Nanobody edits against a helix-turn-helix transcriptional regulator

The target is a helix-turn-helix transcriptional regulator, or possibly one domain of it: MDPTSTHFHVPIPQDQRDACLGPDGSVAHVSRVIRMIQGRWKLPILFRLYADPALRTLRMKRDLPGISQKMLTQHLRELAHDGLIERIDFAEKPLRVEYRLTEMGQALLPVLIAARSFSTRYSEQDRADDPSRRSLSRSLQSK

The starting nanobody, numbered sequentially rather than by an antibody scheme, is: QVQLQESGGGLVQAGGSLRLSCAASGNISLIFLMGWYRQAPGKEREFVAAIYIDGFTDYADSVKGRFTISRDNAKNTVYLQMNSLKPEDTAVYYCASNGRRYWGQGTQVTVSS

Predicted complex (target, then binder):
């Protein structure tokens, strides 16, 4: 009797299930990355730092319309806690604090570019079915 | 492991144009973003423009509509076309990659009035 007799219904071996679904498996690792970048302001902050690193908090608030000081401080703390950015206090008067990407934060950039490329590719398809948006969106989304 | 070399700076009259180049060498697979930054005497270094490997660009408000960043992937070179130059554009222009992780030596741009 062969409990693994067909590929169409092959049971996944226990060790492969543990490798995929366990605490160090693919699901856990990808889920961790998604959690690190969740929230309205995490990605805007990261992309601002990719373009213009070592930003002071005041300058960052100015460049992110609609963010409150409380939301900015909270999101910066969370990004720093997750190891994507670091806070640098220059110990000056008036206070000078900058945020910079860590090595981990820099290493995330290709992942985010891939996500943007995915969205751009398939959003062009969706927008082609909406005539009111197509002419403007095509102009703004071209290479 | 990545080296950046700027060129194309010089002296130009207000209203003129210059094109800066930044050639990248070394481990090119590490480069996902290249940008231009500038520093005028007595001022902090400031962002000018950036281009991502997927073609997205970003510009400082002070240069939008006058400057254009572009990339030649075959040559691993990024260009900054600077038009309608003003005296306040006078600075040392630096090329950098991946959020200022790698820097060039800088090239002087002087715009005379």
């Amino acid at each position: 009797m062969d409990p693994t007799s067909t590929h169409f219904h092959v049971p996944i071996p226990q060790d492969q299930r543990d490798a995929c679904l366990g605490p160090d498996g693919s699901v856990a690792h990808v889920s961790r990355v998604i959690r690190m970048i969740q929230g309205r302001w995490k990605l805007p902050i990261l992309f601002r730092l990719y373009a213009d690193p070592a930003l002071r908090t005041l300058r960052m608030k100015r460049d992110l319309p609609g963010i409150s000081q409380k939301m900015l401080t909270q999101h910066l703390r969370e990004l720093a806690h997750d190891g994507l950015i670091e806070r640098i206090d220059f110990a000056e008067k008036p206070l000078r604090v900058e945020y910079r990407l860590t090595e981990m934060g820099q290493a995330l950039l290709p992942v985010l570019i891939a996500a943007r490329s995915f969205s751009t590719r398939y959003s062009e398809q969706d927008r082609a079915d909406d005539p009111s948006r197509r002419s403007l969106s095509r102009s703004l989304q071209s290479k | 492991q990545v080296q950046l070399q700027e060129s194309g700076g010089g002296l130009v009259q207000a209203g003129g144009s210059l094109r800066l180049s930044c050639a990248a060498s070394g481990n090119i697979s590490l480069i996902f973003l290249m940008g231009w930054y500038r520093q005028a005497p007595g001022k902090e270094r400031e962002f000018v423009a950036a281009i991502y490997i997927d073609g997205f660009t970003d510009y400082a408000d002070s240069v939008k509509g006058r400057f254009t960043i572009s990339r030649d992937n075959a040559k691993n070179t990024v260009y900054l076309q600077m038009n309608s130059l003003k005296p306040e554009d006078t600075a040392v222009y630096y090329c950098a990659s991946n959020g200022r992780r790698y820097w060039g030596q800088g090239t002087q741009v002087t715009v005379s009035s």

Every structure and every effect on binding described here comes from computation, not experiment.

Trial 1 makes F32->R in the binder's CDR1, and predicted affinity falls sharply. In the parent, F32 rests against the target's L109 and P110, while the variant cannot be placed with confidence. A flexible, charged side chain is probably a poor substitute for a ring on this nonpolar patch.

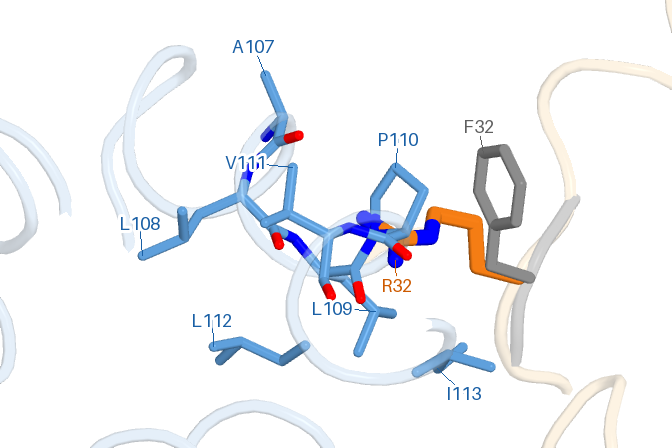
F32->R overlaid on the parent's pose near target L109 and P110, with the old side chain gray, the new one orange and target residues blue. Dashes in these pictures mark polar contacts in a single prediction; the description keeps to bonds found in a majority of the models.

Trial 2 pairs Y52->K with F56->E in CDR2. Predicted affinity drops steeply, and no reliable binding mode emerges. The parent's Y52 lies against target F47, L109 and I113, and its F56 against target R116. Glutamate could in principle pair with that arginine, but the edits trade both rings for charges, and either loss may be responsible.

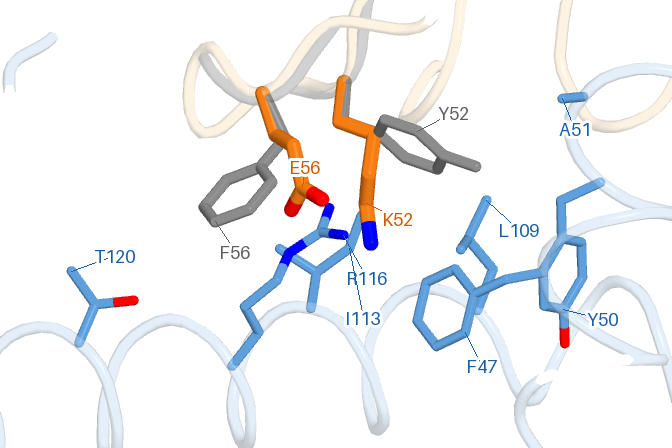
Y52->K and F56->E on the parent's pose, near target F47, L109, I113 and R116.

Trial 3 tries Y52->H with F56->Y, for a large fall in predicted affinity. Both positions stay aromatic, yet the binder's placement becomes uncertain. Histidine may be too small and polar for the target's F47, L109 and I113, though the added hydroxyl near target R116 cannot be cleared of blame.

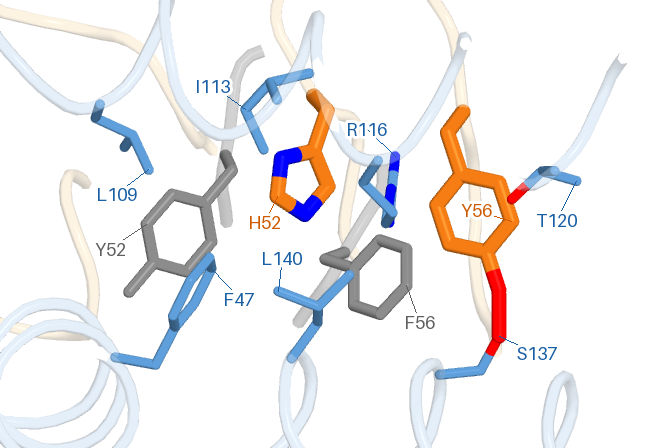
Y52->H and F56->Y with target F47, L109, I113 and R116.

With Y52->D and the CDR3 edit N98->G, trial 4 lowers predicted affinity greatly and yields no dependable complex. Aspartate would bring a charge to a hydrophobic surface, where shedding water is costly. The parent's N98 hydrogen-bonds to target Q106 through its backbone, which glycine retains but may make more mobile.

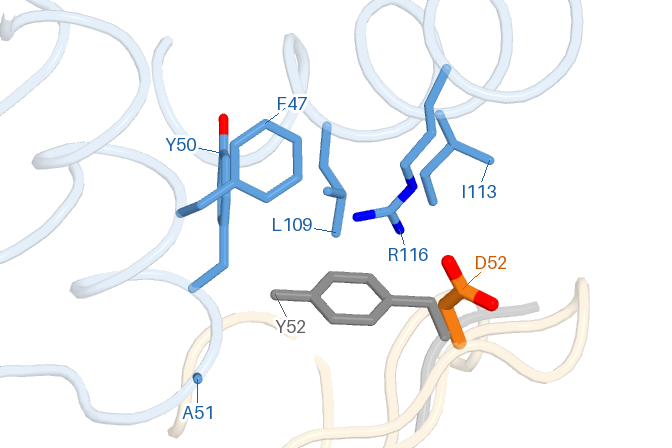
Y52->D on the parent's pose, near target F47, L109 and I113.

Trial 5 combines F32->M and F56->I, and predicted affinity falls far below the parent's. The rings that met target L109, P110 and R116 give way to aliphatic chains, leaving the docking unresolved. Hydrophobicity alone seems insufficient, so a flat ring may matter at one or both positions.

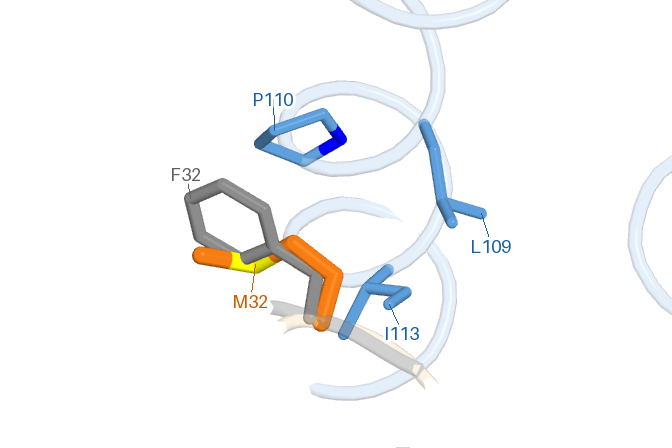
F32->M beside target L109, P110 and I113.

In trial 6, the CDR2 edit I53->R brings a steep fall in predicted affinity. The binder's I53 sits against target I113, and with arginine there is no trustworthy model of the complex. The long, charged chain plausibly disrupts a compact nonpolar contact.

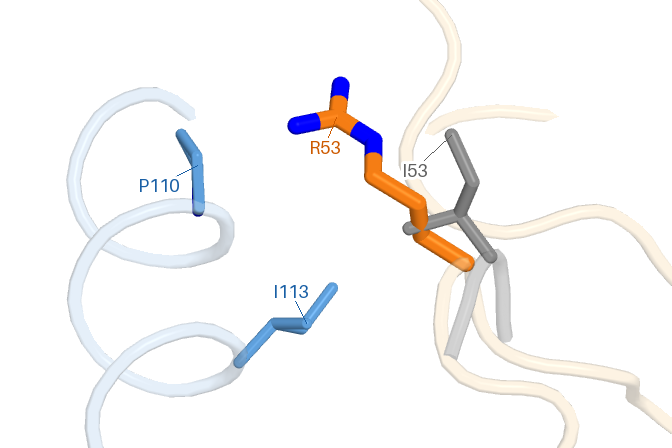
I53->R on the parent's pose, near target P110 and I113.

Trial 7 makes L30->K and F32->Y in CDR1, and predicted affinity rises sharply. Y32 keeps the ring contact with target L109 and P110, while neither residue at binder position 30 touches the target consistently. Elsewhere, binder Y37 stops packing against target A51, and binder N98 loses its hydrogen bond to target Q106. These contacts do not explain the gain, and neither edit can be credited alone. Both carry forward into the new parent.

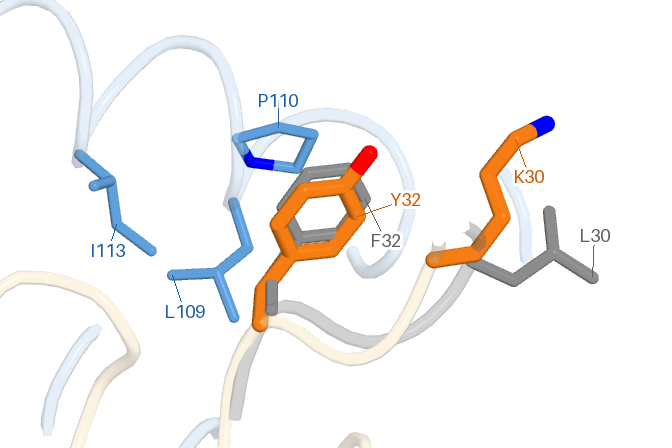
L30->K and F32->Y with target L109, P110 and I113.

Trial 8 tests Y52->L alone. Predicted affinity falls heavily, with no convincing placement on the target. Leucine is nonpolar like target F47, L109 and I113, but it probably lacks the reach and broad face with which tyrosine covers them.

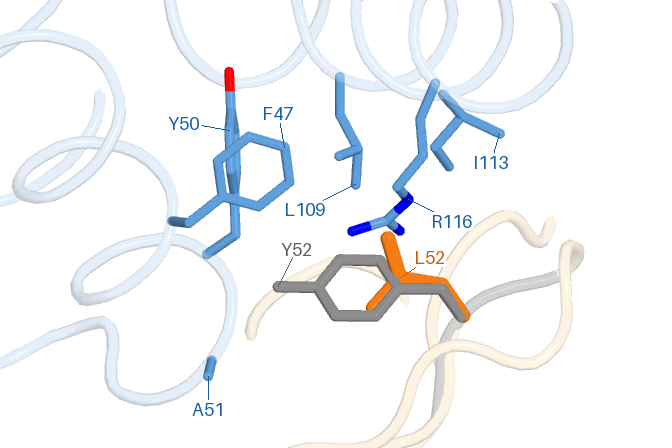
Y52->L on the parent's pose, near target F47, L109 and I113.

Trial 9 makes M34->I in CDR1, and predicted affinity rises. Neither side chain makes steady contact with the target. However, binder N98 now packs against target L109, and binder D61 is no longer close to the like-charged target D63. The branched residue may act indirectly, adjusting the loops or how the binder sits. I34 joins K30 and Y32 in the parent.

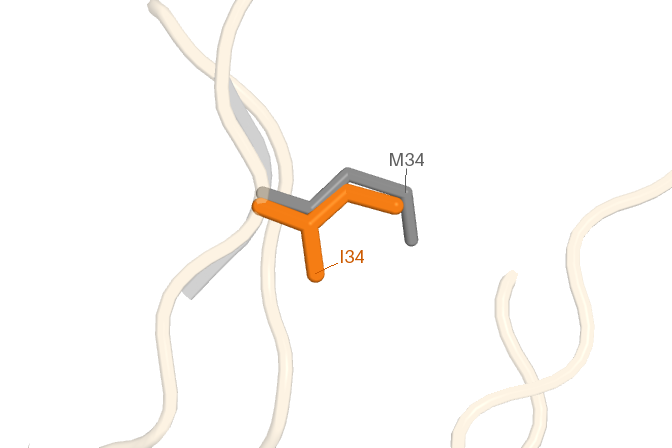
M34->I, with no target residue close enough to be drawn.

For trial 10, L33->Y in CDR1 and A50->V in CDR2, predicted affinity is much lower and the binding geometry is in doubt. The parent's L33 leans on target Y50, and its A50 only grazes target A51. Both replacements are bulkier, so crowding at either site is a possible cause.

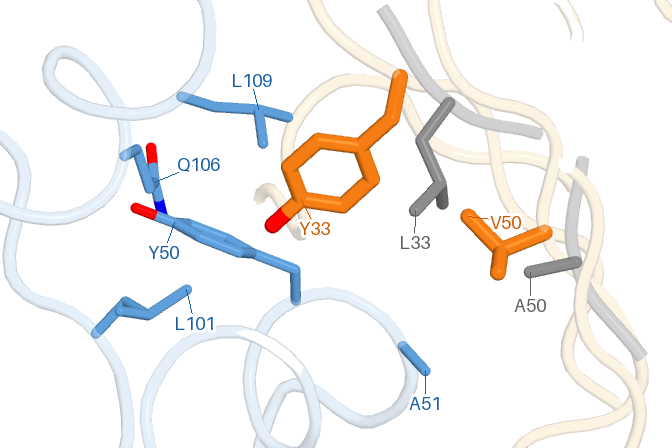
L33->Y and A50->V near target Y50, A51 and L109.

Trial 11 joins Y52->M to D54->Y in CDR2, and predicted affinity falls a long way. In the parent, D54 touches target I113 and forms a salt bridge with target R116. The variant, which has no well-defined pose, gives up that charge as well as the ring at binder position 52, and either could account for the result.

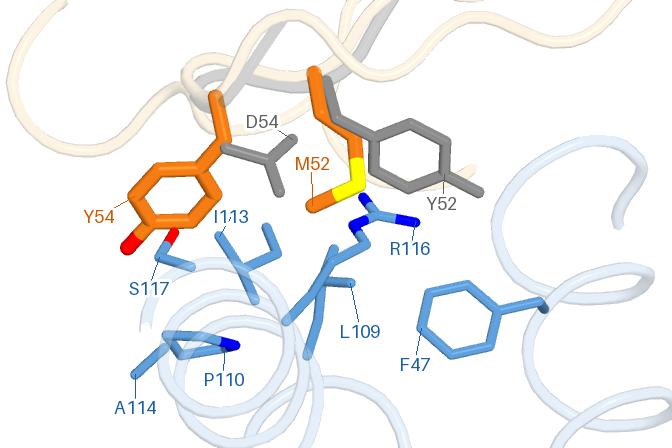
Y52->M and D54->Y on the parent's pose, near target F47, L109, I113 and R116.

Trial 12 makes Y52->M with G99->L in CDR3. Predicted affinity again drops sharply, and the complex cannot be modelled reliably. Methionine may not replace the ring against target F47, L109 and I113. The parent's G99 just brushes target Q106, so leucine could also crowd that spot or strain the loop.

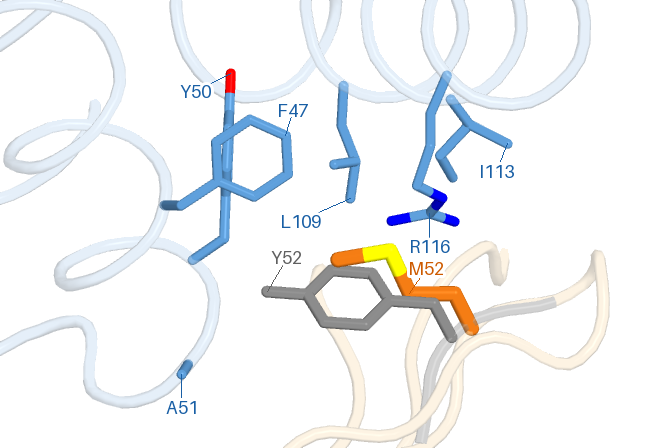
Y52->M beside target F47, L109 and I113.

The single edit D54->A in trial 13 causes a large fall in predicted affinity and leaves the binder's position unsettled. Alanine cannot form the salt bridge to target R116 and offers less surface to target I113, which suggests that the aspartate helps anchor CDR2.

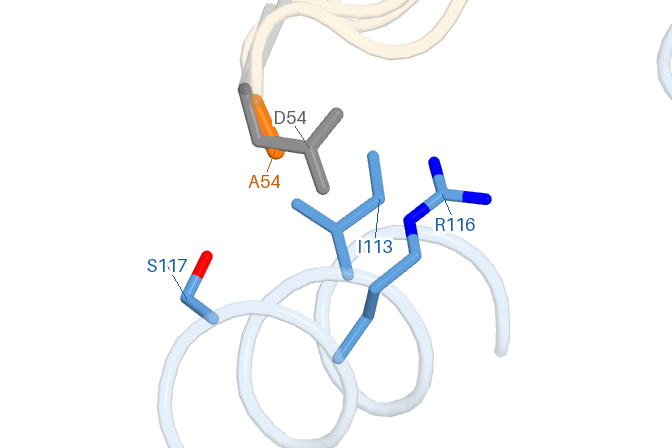
D54->A on the parent's pose, near target I113, R116 and S117.

Trial 14 makes D54->E, and predicted affinity falls steeply, with no credible docking. The negative charge remains, but sits one methylene further out. Aspartate's shorter reach probably matters, either for meeting target R116 beside I113 or for shaping the binder's loop.

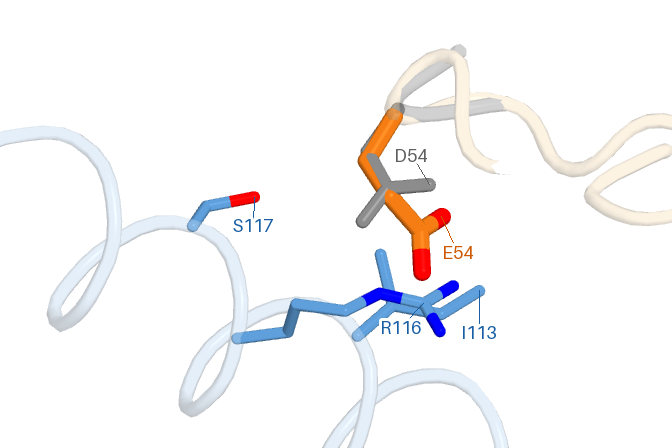
D54->E on the parent's pose, near target I113, R116 and S117.

Under Y52->P, trial 15 shows a large fall in predicted affinity and no reliable arrangement of the two chains. Proline removes the aromatic surface that meets target F47, L109 and I113, and its constrained backbone may also distort CDR2.

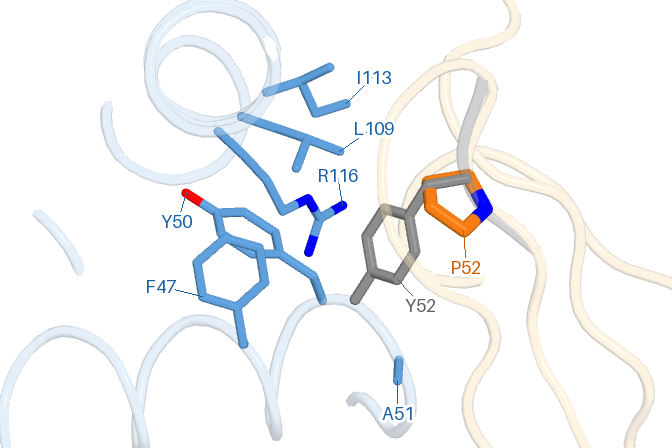
Y52->P on the parent's pose, near target F47, L109 and I113.

Trial 16 combines L33->F with D58->Y in CDR2. Predicted affinity falls far, and the pose is uncertain. The parent's D58 forms a salt bridge with target R48, which tyrosine cannot keep, and phenylalanine may be too bulky where L33 meets target Y50. The two effects cannot be separated.

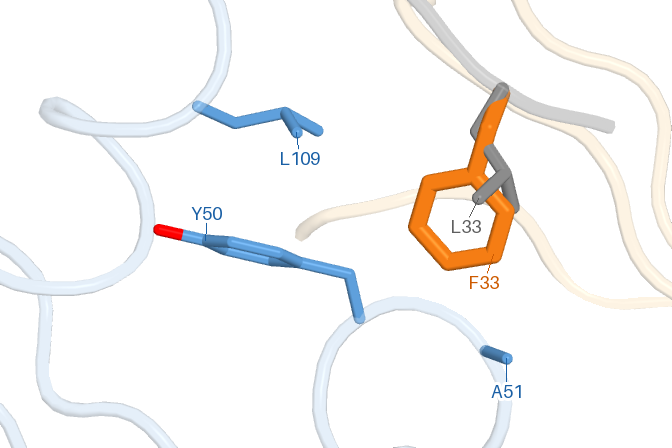
L33->F near target Y50, A51 and L109.

The best design is the parent from trial 9, carrying L30->K, F32->Y and M34->I. Its predicted affinity is far above the starting design's, although its modelled interface is only moderately confident.

Its sequence is: QVQLQESGGGLVQAGGSLRLSCAASGNISKIYLIGWYRQAPGKEREFVAAIYIDGFTDYADSVKGRFTISRDNAKNTVYLQMNSLKPEDTAVYYCASNGRRYWGQGTQVTVSS

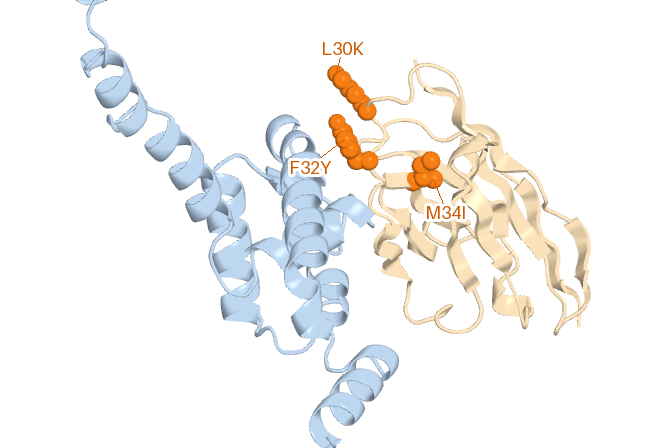
The whole final complex, with the target pale blue, the binder pale orange and side chains that differ from the start as orange spheres.

The predictions favor a binder that covers the target's nonpolar helical surface at F47, L109, P110 and I113 with aromatic rings. Binder Y52 meets F47, L109 and I113, and every variant replacing it fares far worse, including the lone edits to leucine and proline. Binder Y32 covers L109, P110 and I113 in the final model, supported by binder I53 on I113 and binder N98 on L109. Arginine is disfavored at binder positions 32 and 53.

Around that patch, the predictions favor acids facing the target's arginines. Binder D54 pairs with target R116, and neither alanine nor glutamate can stand in for it. Binder D58 pairs with target R48 and framework E44 with target R56, though neither is tested alone. The same caution applies to binder F56 on target R116 and T120, and to binder L33 on target Y50. Framework Y37 and F47, never edited, meet the target's A51 to P53 stretch.

The modelled gains come from CDR1 edits that keep a ring at binder position 32 and alter positions 30 and 34, outside the steady contacts. The predictions favor keeping those edits together, and avoiding charge on the nonpolar patch, loss of the rings that cover it, or a change of length or charge at binder position 54.